# Reading an antibody interface, mutation by mutation

The target is a Transferrin-binding protein B C-lobe/N-lobe beta barrel domain-containing protein from Hyphomicrobiales, possibly a single domain of it: MPTLTLKAQAGTFTGTWVYRSFGVSASPKDTLAKLALGLNELSLMEQGGKIAGKRTGQGVSYDLVGNSFYAAKQGASLRLHGTATIGGKAYNYDYFGYLMPSWGVGGNEPDTILGTVLRSDPANPSNAPLIASFAATREAAK

The starting binder is an antibody Fv: VH: QVQLVQSGAEVKKPGASVKVSCKAFGYTFTDYDIHWVRQAPGQGLEWVGWISTDDGVANYAQKFQGRVTMTRDTSISTAYMELSRLRSDDTAVYYCARPSEGNNGLAIWGQGTMVTVSS VL: DIQMTQSPSSVSASVGDRVTIACRASESVFFNLNWYQQRPGKAPQLLIYAASSLQSGVPSRFSGSGSGTDFTLTINSLQPEDFATYYCQQLHHLPATFGGGTKLEIK

Predicted structure:
């Protein structure tokens, strides 16, 4: 799939983001609170079309690596791979996201990344697949 | 109603092992991790570790690494914590606890199990 | 390990008083800070999660604030049932760690 990589001079994804993910549900009785997977710190550093970072929270930290992609007049997206070892067991996640365009409704909107996260370990078939949506909003300056 | 019920008090000698059980009621056991927290008499709370009830993967505080084992039996909705090579400073109330729905605050606690280690 | 430092270690107060308890983390724990109340001989009870969110069933006189390394629990208009020990706890990084506790006593 062709991608347009812009110079990473803007560093659009660099920063600290408040990350949330929500599990996929097959039951109409599930509440939003039951589906929420917790609040995480997403720390990203973008340079030259490459991204490194961490997703941390709920007692787990994932090392992230991947790329940003920029299309002229269309916006920015990212693909990340996250890894952690927890209790001797490897966990692998892939992230596919894009910077949400502003709708200009109701005042200032912080930058938001929307996307999909999934467990992506084809070399470890005992890991159950997991698919979730995620949203990450840029943390306000302190 | 949602609750966690623990096994009864134990008195042990130094060098022995203890295994505390924590049975869950009123919810789907595999949906939530189980944490273990202890409190020595007159002292604060100390995290021992947690277990993912879904896949059985556990993580322990470094202080207990090598002496603690956390397991679960999903067929009876029960978590276990086993602490070996007991010392007198392991005397404490041991709690199991479960997170809230949608956050990591420990909202549901067992009644506690007093473990006394004395010669 | 992230060390959680509570202050004060104890406080004497009267019914109706406002009390503030501080909790400091040795490194950032983001918003992943919880507060618990423990009455003598009882298991802890969750009061506040995610730094400032009130647990269901907890009276509105309890409030939490802060992020990163500095957090506070505030109790407005103390009631007789509020005399207990209070703990902060982080679960941003493993291991989970608790503050040393703040004992709130009746004056």
């Amino acid at each position: 799939m062709p991608t347009l990589t812009l110079k990473a001079q803007a560093g659009t994804f660099t920063g600290t983001w408040v990350y949330r993910s929500f599990g996929v549900s097959a039951s109409p009785k599930d509440t939003l609170a039951k589906l929420a997977l917790g609040l995480n710190e997403l720390s990203l550093m973008e340079q030259g079309g490459k991204i490194a970072g961490k997703r941390t929270g709920q007692g787990v930290s994932y090392d992230l690596v991947g790329n940003s992609f920029y299309a002229a007049k269309q916006g920015a997206s990212l693909r990340l791979h996250g890894t952690a070892t927890i209790g001797g067991k490897a966990y692998n996640y892939d992230y596919f996201g894009y910077l949400m365009p502003s709708w200009g409704v109701g005042g200032n909107e912080p930058d938001t990344i929307l996307g999909t996260v999934l467990r992506s370990d084809p070399a470890n078939p005992s890991n159950a697949p997991l698919i979730a949506s995620f949203a990450a909003t840029r943390e306000a300056a302190k | 109603q949602v609750q966690l019920v623990q096994s009864g008090a134990e008195v042990k000698k130094p060098g022995a092992s203890v295994k505390v059980s924590c049975k869950a009621f009123g919810y789907t056991f595999t949906d939530y991790d189980i944490h273990w927290v202890r409190q020595a008499p007159g002292q604060g709370l100390e995290w021992v570790g947690w277990i993912s009830t879904d896949d059985g993967v556990a993580n322990y505080a470094q202080k207990f690494q090598g002496r603690v084992t956390m397991t679960r039996d999903t067929s009876i909705s029960t978590a276990y914590m086993e602490l070996s090579r007991l010392r007198s400073d392991d005397t404490a109330v041991y709690y199991c606890a479960r997170p809230s729905e949608g956050n990591n605050g420990l909202a549901i606690w067992g009644q506690g199990t007093m473990v006394t280690v004395s010669s | 390990d992230i060390q959680m430092t509570q202050s004060p270690s104890s406080v004497s107060a009267s019914v109706g008083d406002r009390v503030t308890i501080a909790c400091r983390a040795s490194e950032s724990v983001f918003f992943n800070l919880n507060w618990y109340q423990q009455r003598p001989g009882k298991a802890p009870q969750l009061l506040i999660y995610a730094a400032s969110s009130l647990q269901s069933g907890v009276p509105s006189r309890f409030s939490g604030s802060g992020s990163g390394t500095d957090f506070t629990l505030t109790i407005n208009s103390l009631q007789p049932e509020d005399f207990a020990t209070y703990y902060c706890q982080q679960l941003h990084h493993l291991p989970a760690t608790f503050g040393g506790g703040t004992k709130l006593e009746i004056k």

Numbering runs sequentially along each chain. Binder residues are marked heavy or light, and all others belong to the target.

The site spans several strands and their adjoining loops. Light CDR-L1 lies across T16, V18 and the stretch from L39 to E41. Light CDR-L3 and heavy CDR-H3 meet at the loop carrying Q58 and G59, while heavy CDR-H2 reaches G87, K89 and Y91.

Every structure and every effect on binding here is a computer prediction, not a measurement.

## 1. Heavy position 57

This candidate changes V to M at heavy position 57, where valine rests against G87 and K89. Is it worse at binding than the running best, our starting design?

Prediction: Yes, worse.

The complex cannot be modelled reliably, so no contacts explain the loss. Perhaps a long, flexible methionine fits less neatly than compact valine, which stays.

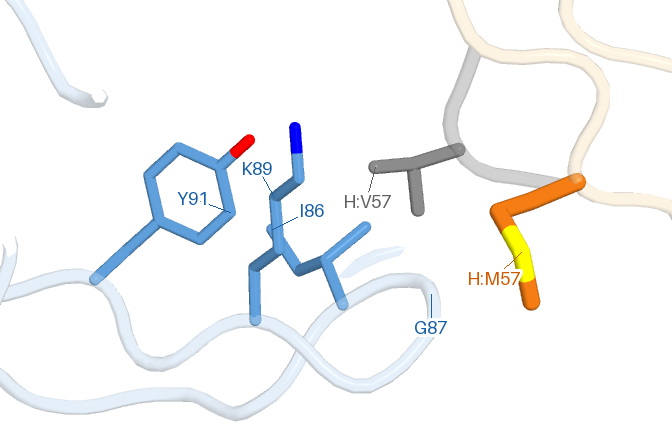
V to M at heavy position 57, with the old side chain gray, the new one orange, and target I86, G87, K89 and Y91 blue. Dashes in these pictures mark polar contacts in a single prediction; the text goes by what most predictions agree on, which may be fewer bonds.

## 2. Light position 91

Next comes L to Y at light position 91. The leucine lies against Q58, and their backbones share a hydrogen bond. Can you tell whether binding gets worse or better?

Prediction: Far worse, most likely.

No dependable binding arrangement emerges. A bulky ring may push the two backbones apart, and we keep leucine.

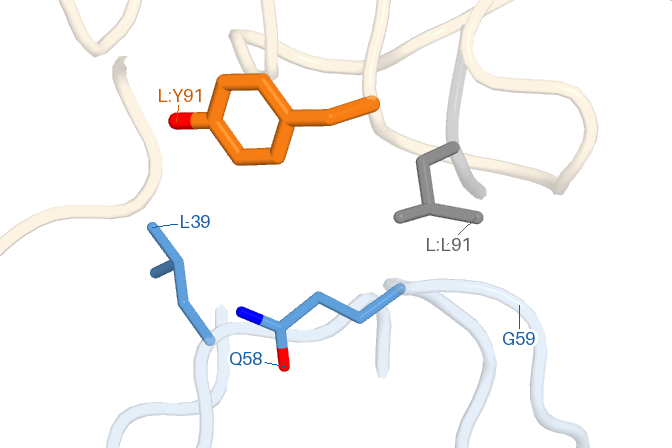
L to Y at light position 91, beside target L39, Q58 and G59.

## 3. Light position 30

Consider F to I at light position 30, whose ring covers T16, V18, N40 and E41. Does this render the binder less effective?

Prediction: Yes, much less effective.

The binder's placement becomes uncertain. Both residues are hydrophobic, so the broad, flat shape of phenylalanine probably matters against these strands. It stays.

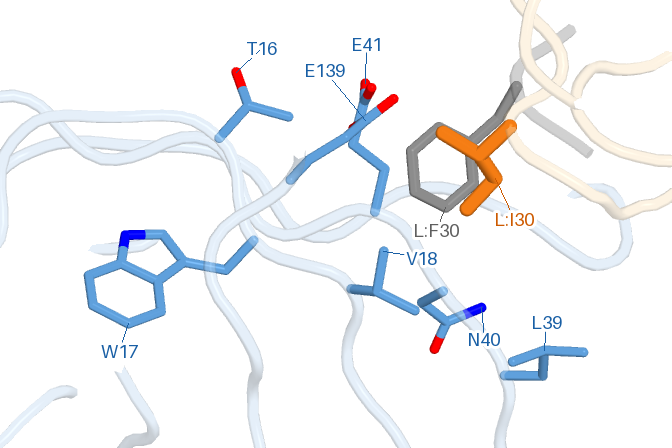
F to I at light position 30, near target T16, V18, N40 and E41.

## 4. Heavy position 52

Now take S to I at heavy position 52, where serine makes no lasting contact with the target. Is this candidate worse at binding than the running best?

Prediction: No, it's better.

Isoleucine brushes I86, Y91 and S126. The contacts are faint, but a larger nonpolar group plausibly begins to fill a gap beside I86 and Y91. This becomes the running best.

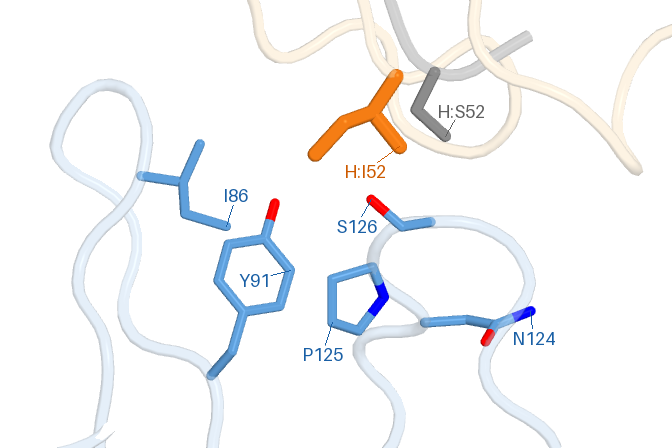
S to I at heavy position 52, near target I86, Y91 and S126.

## 5. Heavy position 103

Here we have N to G at heavy position 103, where asparagine only grazes Q58. Would you say binding gets worse or better?

Prediction: Better, most likely.

Glycine also grazes Q58, but its surroundings shift. Heavy G102 gains a backbone hydrogen bond to G38, and light H92 makes one to G59. Meanwhile, heavy N104 stops pressing against Q58, and light L91 loses its packing and backbone bond with G59. Glycine's flexibility may let CDR-H3 turn toward G38. We carry it forward.

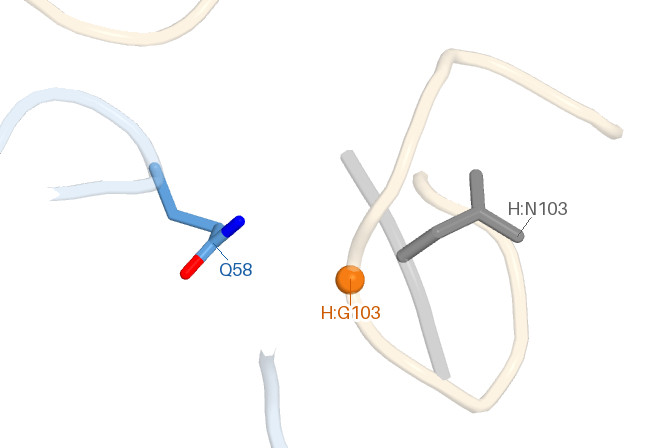
N to G at heavy position 103, beside target Q58.

## 6. Light position 93

The mutation is H to A at light position 93, where histidine skims T56 and G59. Does it make the binder less effective?

Prediction: Yes, less effective.

Alanine keeps only a faint contact with G59. Histidine may supply useful surface or support its loop, though such marginal contacts do not settle the reason. Histidine remains.

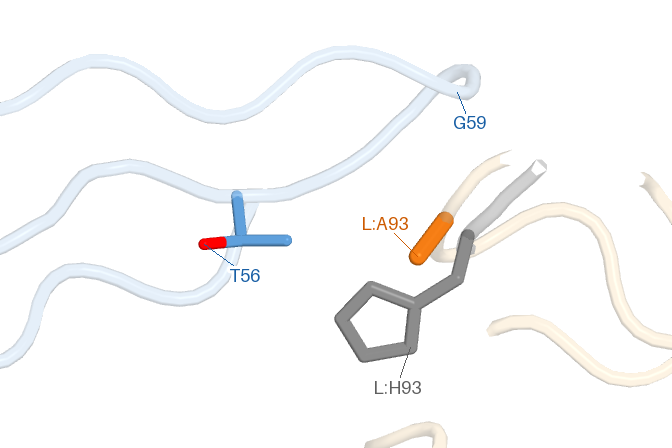
H to A at light position 93, with target T56 and G59.

## 7. Heavy position 59

Take N to F at heavy position 59, where asparagine just reaches I86 and G87. Does this candidate bind worse than the running best?

Prediction: No, they're comparable.

Phenylalanine merely brushes I86. Elsewhere, heavy I52 settles against Y91 and light L91 regains its backbone bond to G59. The ring probably buries too little surface to matter, and it is not adopted.

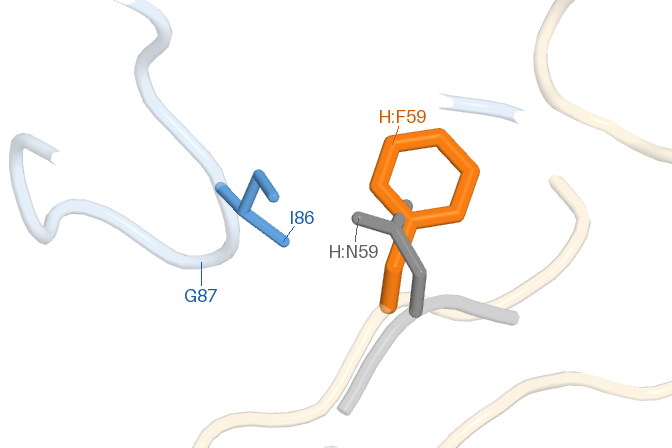
N to F at heavy position 59, with target I86 and G87.

## 8. Light position 30

This candidate has F to R at light position 30. In the running best, the ring contacts V18, L39, N40 and E41. Can you say whether binding weakens or strengthens?

Prediction: It most likely weakens greatly.

There is no trustworthy model of the complex. Arginine could in principle pair with E41, but its charge likely suits V18 and L39 poorly, and it lacks the aromatic face. We keep phenylalanine.

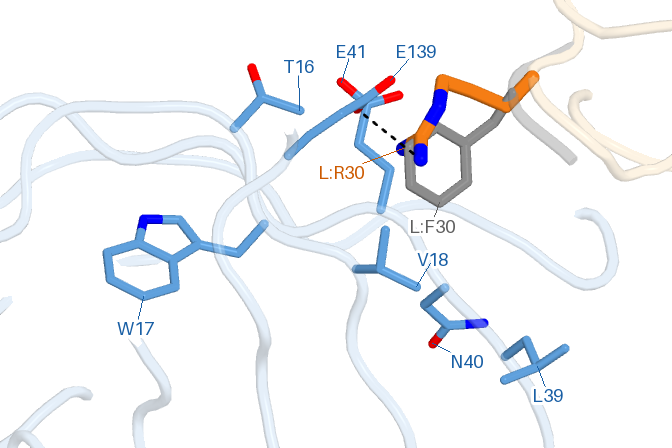
F to R at light position 30, near target V18, L39, N40 and E41.

## 9. Heavy positions 57, 58 and 104

Three heavy mutations arrive together: V to I at position 57, A to T at position 58, and N to P at position 104. The valine sits against I86, G87 and K89, the alanine grazes G87, and the asparagine hydrogen-bonds to Q58. Do they render the binder less effective?

Prediction: Yes, far less effective.

The new contacts cannot be established. Proline removes the side-chain amide and constrains the backbone, while the other mutations could crowd G87. We cannot separate these effects, and none is kept.

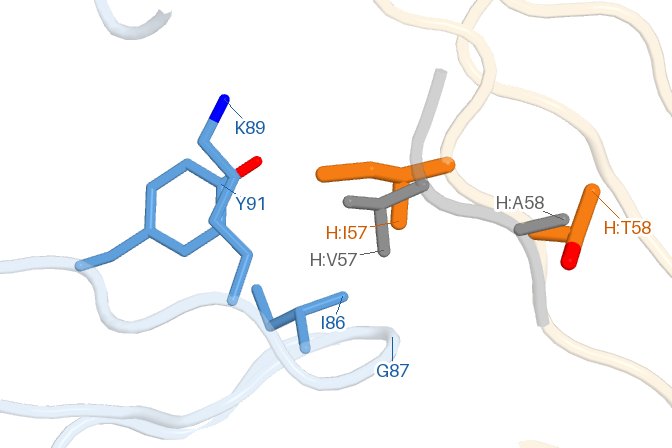
V to I at heavy position 57 and A to T at heavy position 58, with target I86, G87, K89 and Y91.

## 10. Heavy position 104, light positions 30 and 92

Now combine N to W at heavy position 104, F to Y at light position 30, and H to T at light position 92. The asparagine bonds to Q58, and the phenylalanine covers V18 and L39 through E41. The histidine leans on T56 and hydrogen-bonds to E41 and, backbone to backbone, to G59. Is this candidate worse at binding than the running best?

Prediction: Yes, far worse.

No reliable complex results. Crowding or lost hydrogen bonds could be responsible, but no single mutation can be blamed. The running best stands.

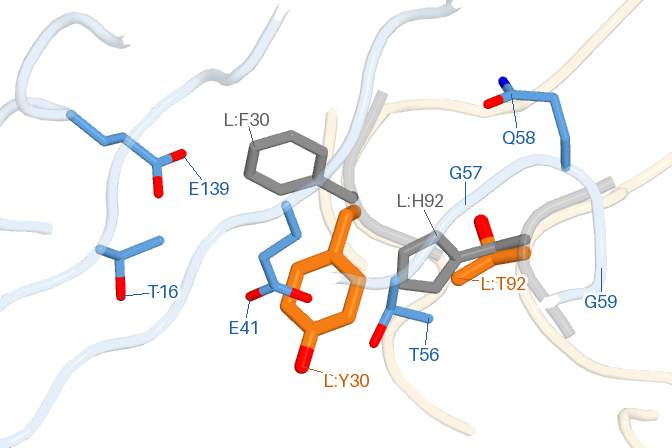
F to Y at light position 30 and H to T at light position 92, overlaid on the earlier design's pose near target T16, E41, T56 and G59.

## 11. Light position 31

Consider F to Y at light position 31, where the ring sits loosely by V18, L39 and E139. Do you expect worse binding or better?

Prediction: Better, most likely.

Tyrosine nestles against L39 and E139 and hydrogen-bonds to the latter. It seems to suit this mixed surface, offering a ring to the leucine and a hydroxyl to the glutamate. It joins the running best.

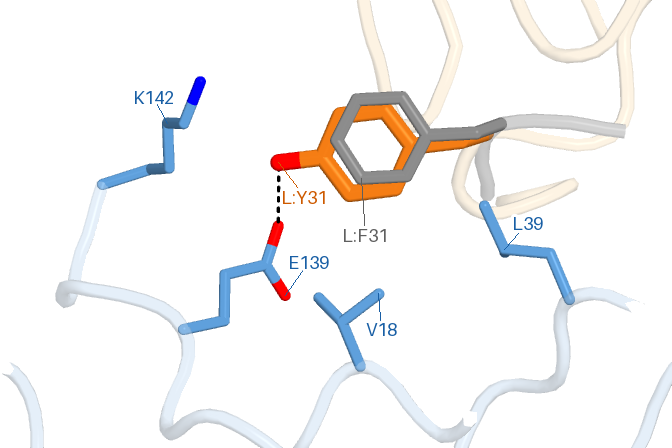
F to Y at light position 31, near target V18, L39 and E139.

## 12. Light position 50

Next is A to G at light position 50, where alanine makes glancing contact with L39. Does this leave the binder less effective?

Prediction: No, about equally effective.

Glycine has no persistent contact, and light F30 stops resting on L39. The methyl group apparently contributes little, but without a gain, alanine stays.

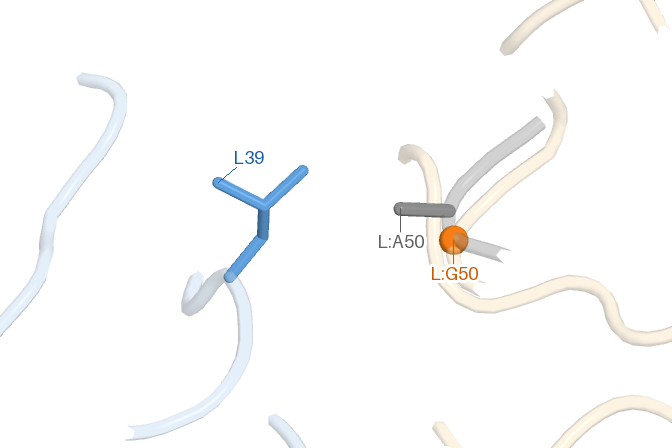
A to G at light position 50, beside target L39.

## 13. Heavy position 33

Here is D to S at heavy position 33, where aspartate has no consistent target partner. Is binding worse than in the running best?

Prediction: No, it's comparable.

Serine finds no partner either, which probably explains the indifference, although heavy V57 loses its packing with G87. We retain aspartate.

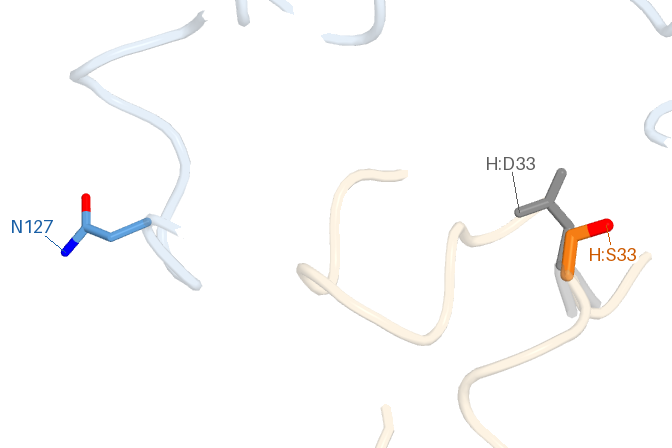
D to S at heavy position 33, with target N127.

## 14. Heavy positions 31 and 104, light position 30

This candidate joins D to T at heavy position 31, N to T at heavy position 104, and F to N at light position 30. Heavy D31 has no regular contact, heavy N104 bonds to Q58, and light F30 spans T16, V18 and L39 through E41. Can you tell whether binding gets worse or better?

Prediction: Much worse, most likely.

The binder cannot be placed with any assurance. Losing the ring is a reasonable suspect, given candidates 3 and 8, though the other mutations may contribute. All are set aside.

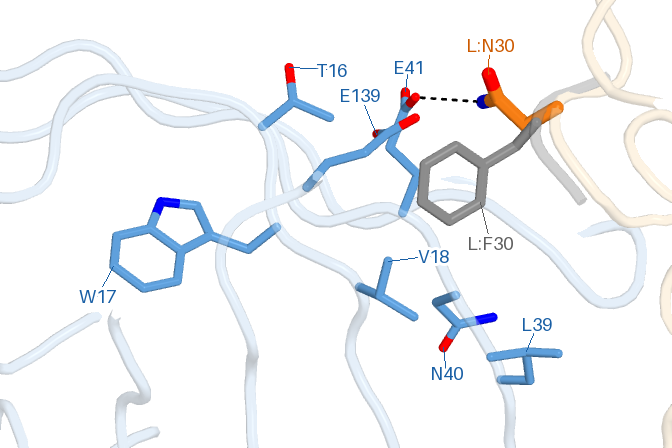
F to N at light position 30, near target T16, V18, L39, N40 and E41.

## 15. Heavy positions 52 and 102, light position 94

Take I to M at heavy position 52, G to T at heavy position 102, and L to A at light position 94. The isoleucine meets I86, the glycine shares a backbone bond with G38, and the leucine rests on G59. Do these render the binder less effective?

Prediction: No, more effective.

Each new residue preserves its predecessor's contact. Light L91 gains packing against G59, while heavy E101 loses its packing against K34. These shifts do not clearly explain the gain, and no mutation earns individual credit. All three go forward.

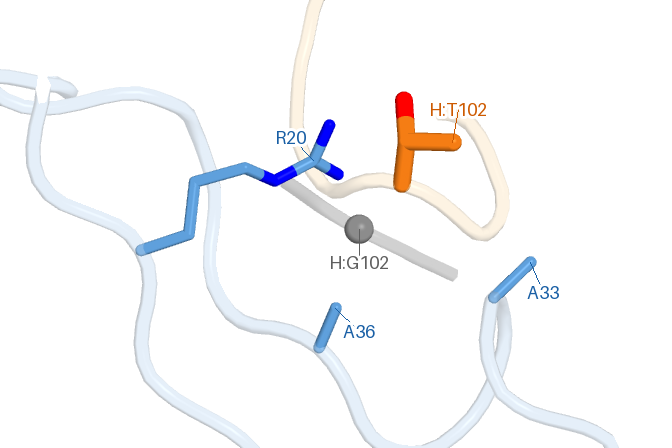
G to T at heavy position 102, with target R20, A33 and A36.

## 16. Heavy position 103

Consider G to S at heavy position 103, where glycine skims G38 and Q58. Is this candidate worse at binding than the running best?

Prediction: Yes, worse.

Serine brushes only Q58. Heavy N104 presses against Q58 again, but heavy T102 loses its backbone bond to G38, and light F30 loosens from T16 and L39. That bond is absent with both serine and asparagine here, suggesting a loop shape that favors glycine. Glycine stays.

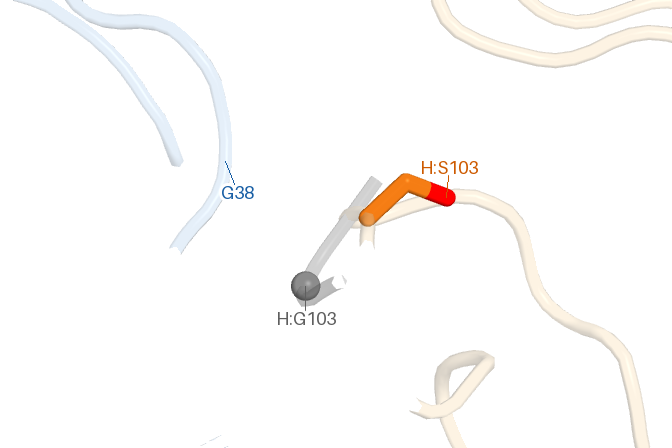
G to S at heavy position 103, beside target G38.

## What this target wants

The overall best is candidate 15, predicted to bind far better than the start: VH: QVQLVQSGAEVKKPGASVKVSCKAFGYTFTDYDIHWVRQAPGQGLEWVGWIMTDDGVANYAQKFQGRVTMTRDTSISTAYMELSRLRSDDTAVYYCARPSETGNGLAIWGQGTMVTVSS VL: DIQMTQSPSSVSASVGDRVTIACRASESVFYNLNWYQQRPGKAPQLLIYAASSLQSGVPSRFSGSGSGTDFTLTINSLQPEDFATYYCQQLHHAPATFGGGTKLEIK

It differs from the start at heavy M52, T102 and G103 and at light Y31 and A94, and its interface is modelled with confidence.

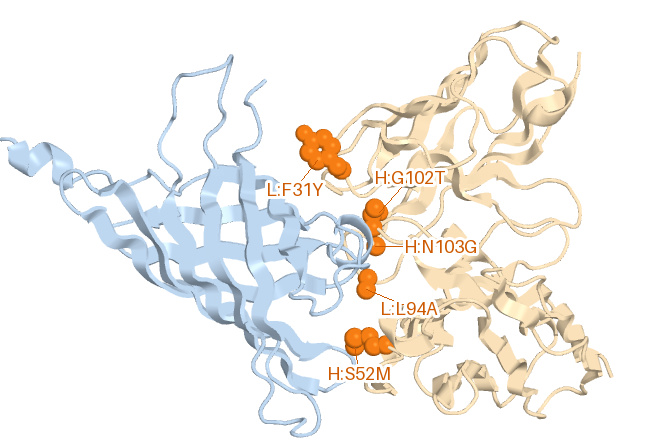
The whole final complex, with the target pale blue, the binder pale orange, and side chains that differ from the start as orange spheres.

On the strands around V18, the predictions favor the flat, nonpolar ring of light F30, with light Y31 alongside to cover L39 and donate a hydrogen bond to E139.

At the Q58 loop, they favor a close fit with polar partners. Light L91 and H92 pair with the backbone of Q58 and G59, while light N32 and heavy N104 each bond to Q58 and the L39 backbone. Flexible heavy G103 appears to let heavy T102 bond with G38.

Around I86, they favor nonpolar isoleucine or methionine at heavy position 52 and compact valine at heavy position 57. Acidic heavy D55 adds a salt bridge to K89 and a hydrogen bond to Y91.

The predictions argue most strongly against removing the light F30 ring or putting bulky tyrosine at light position 91. They also discourage lengthening heavy V57, trimming light H93, or giving heavy G103 a side chain. Heavy N104 and light H92 merit caution too, although their replacements appear only in combinations.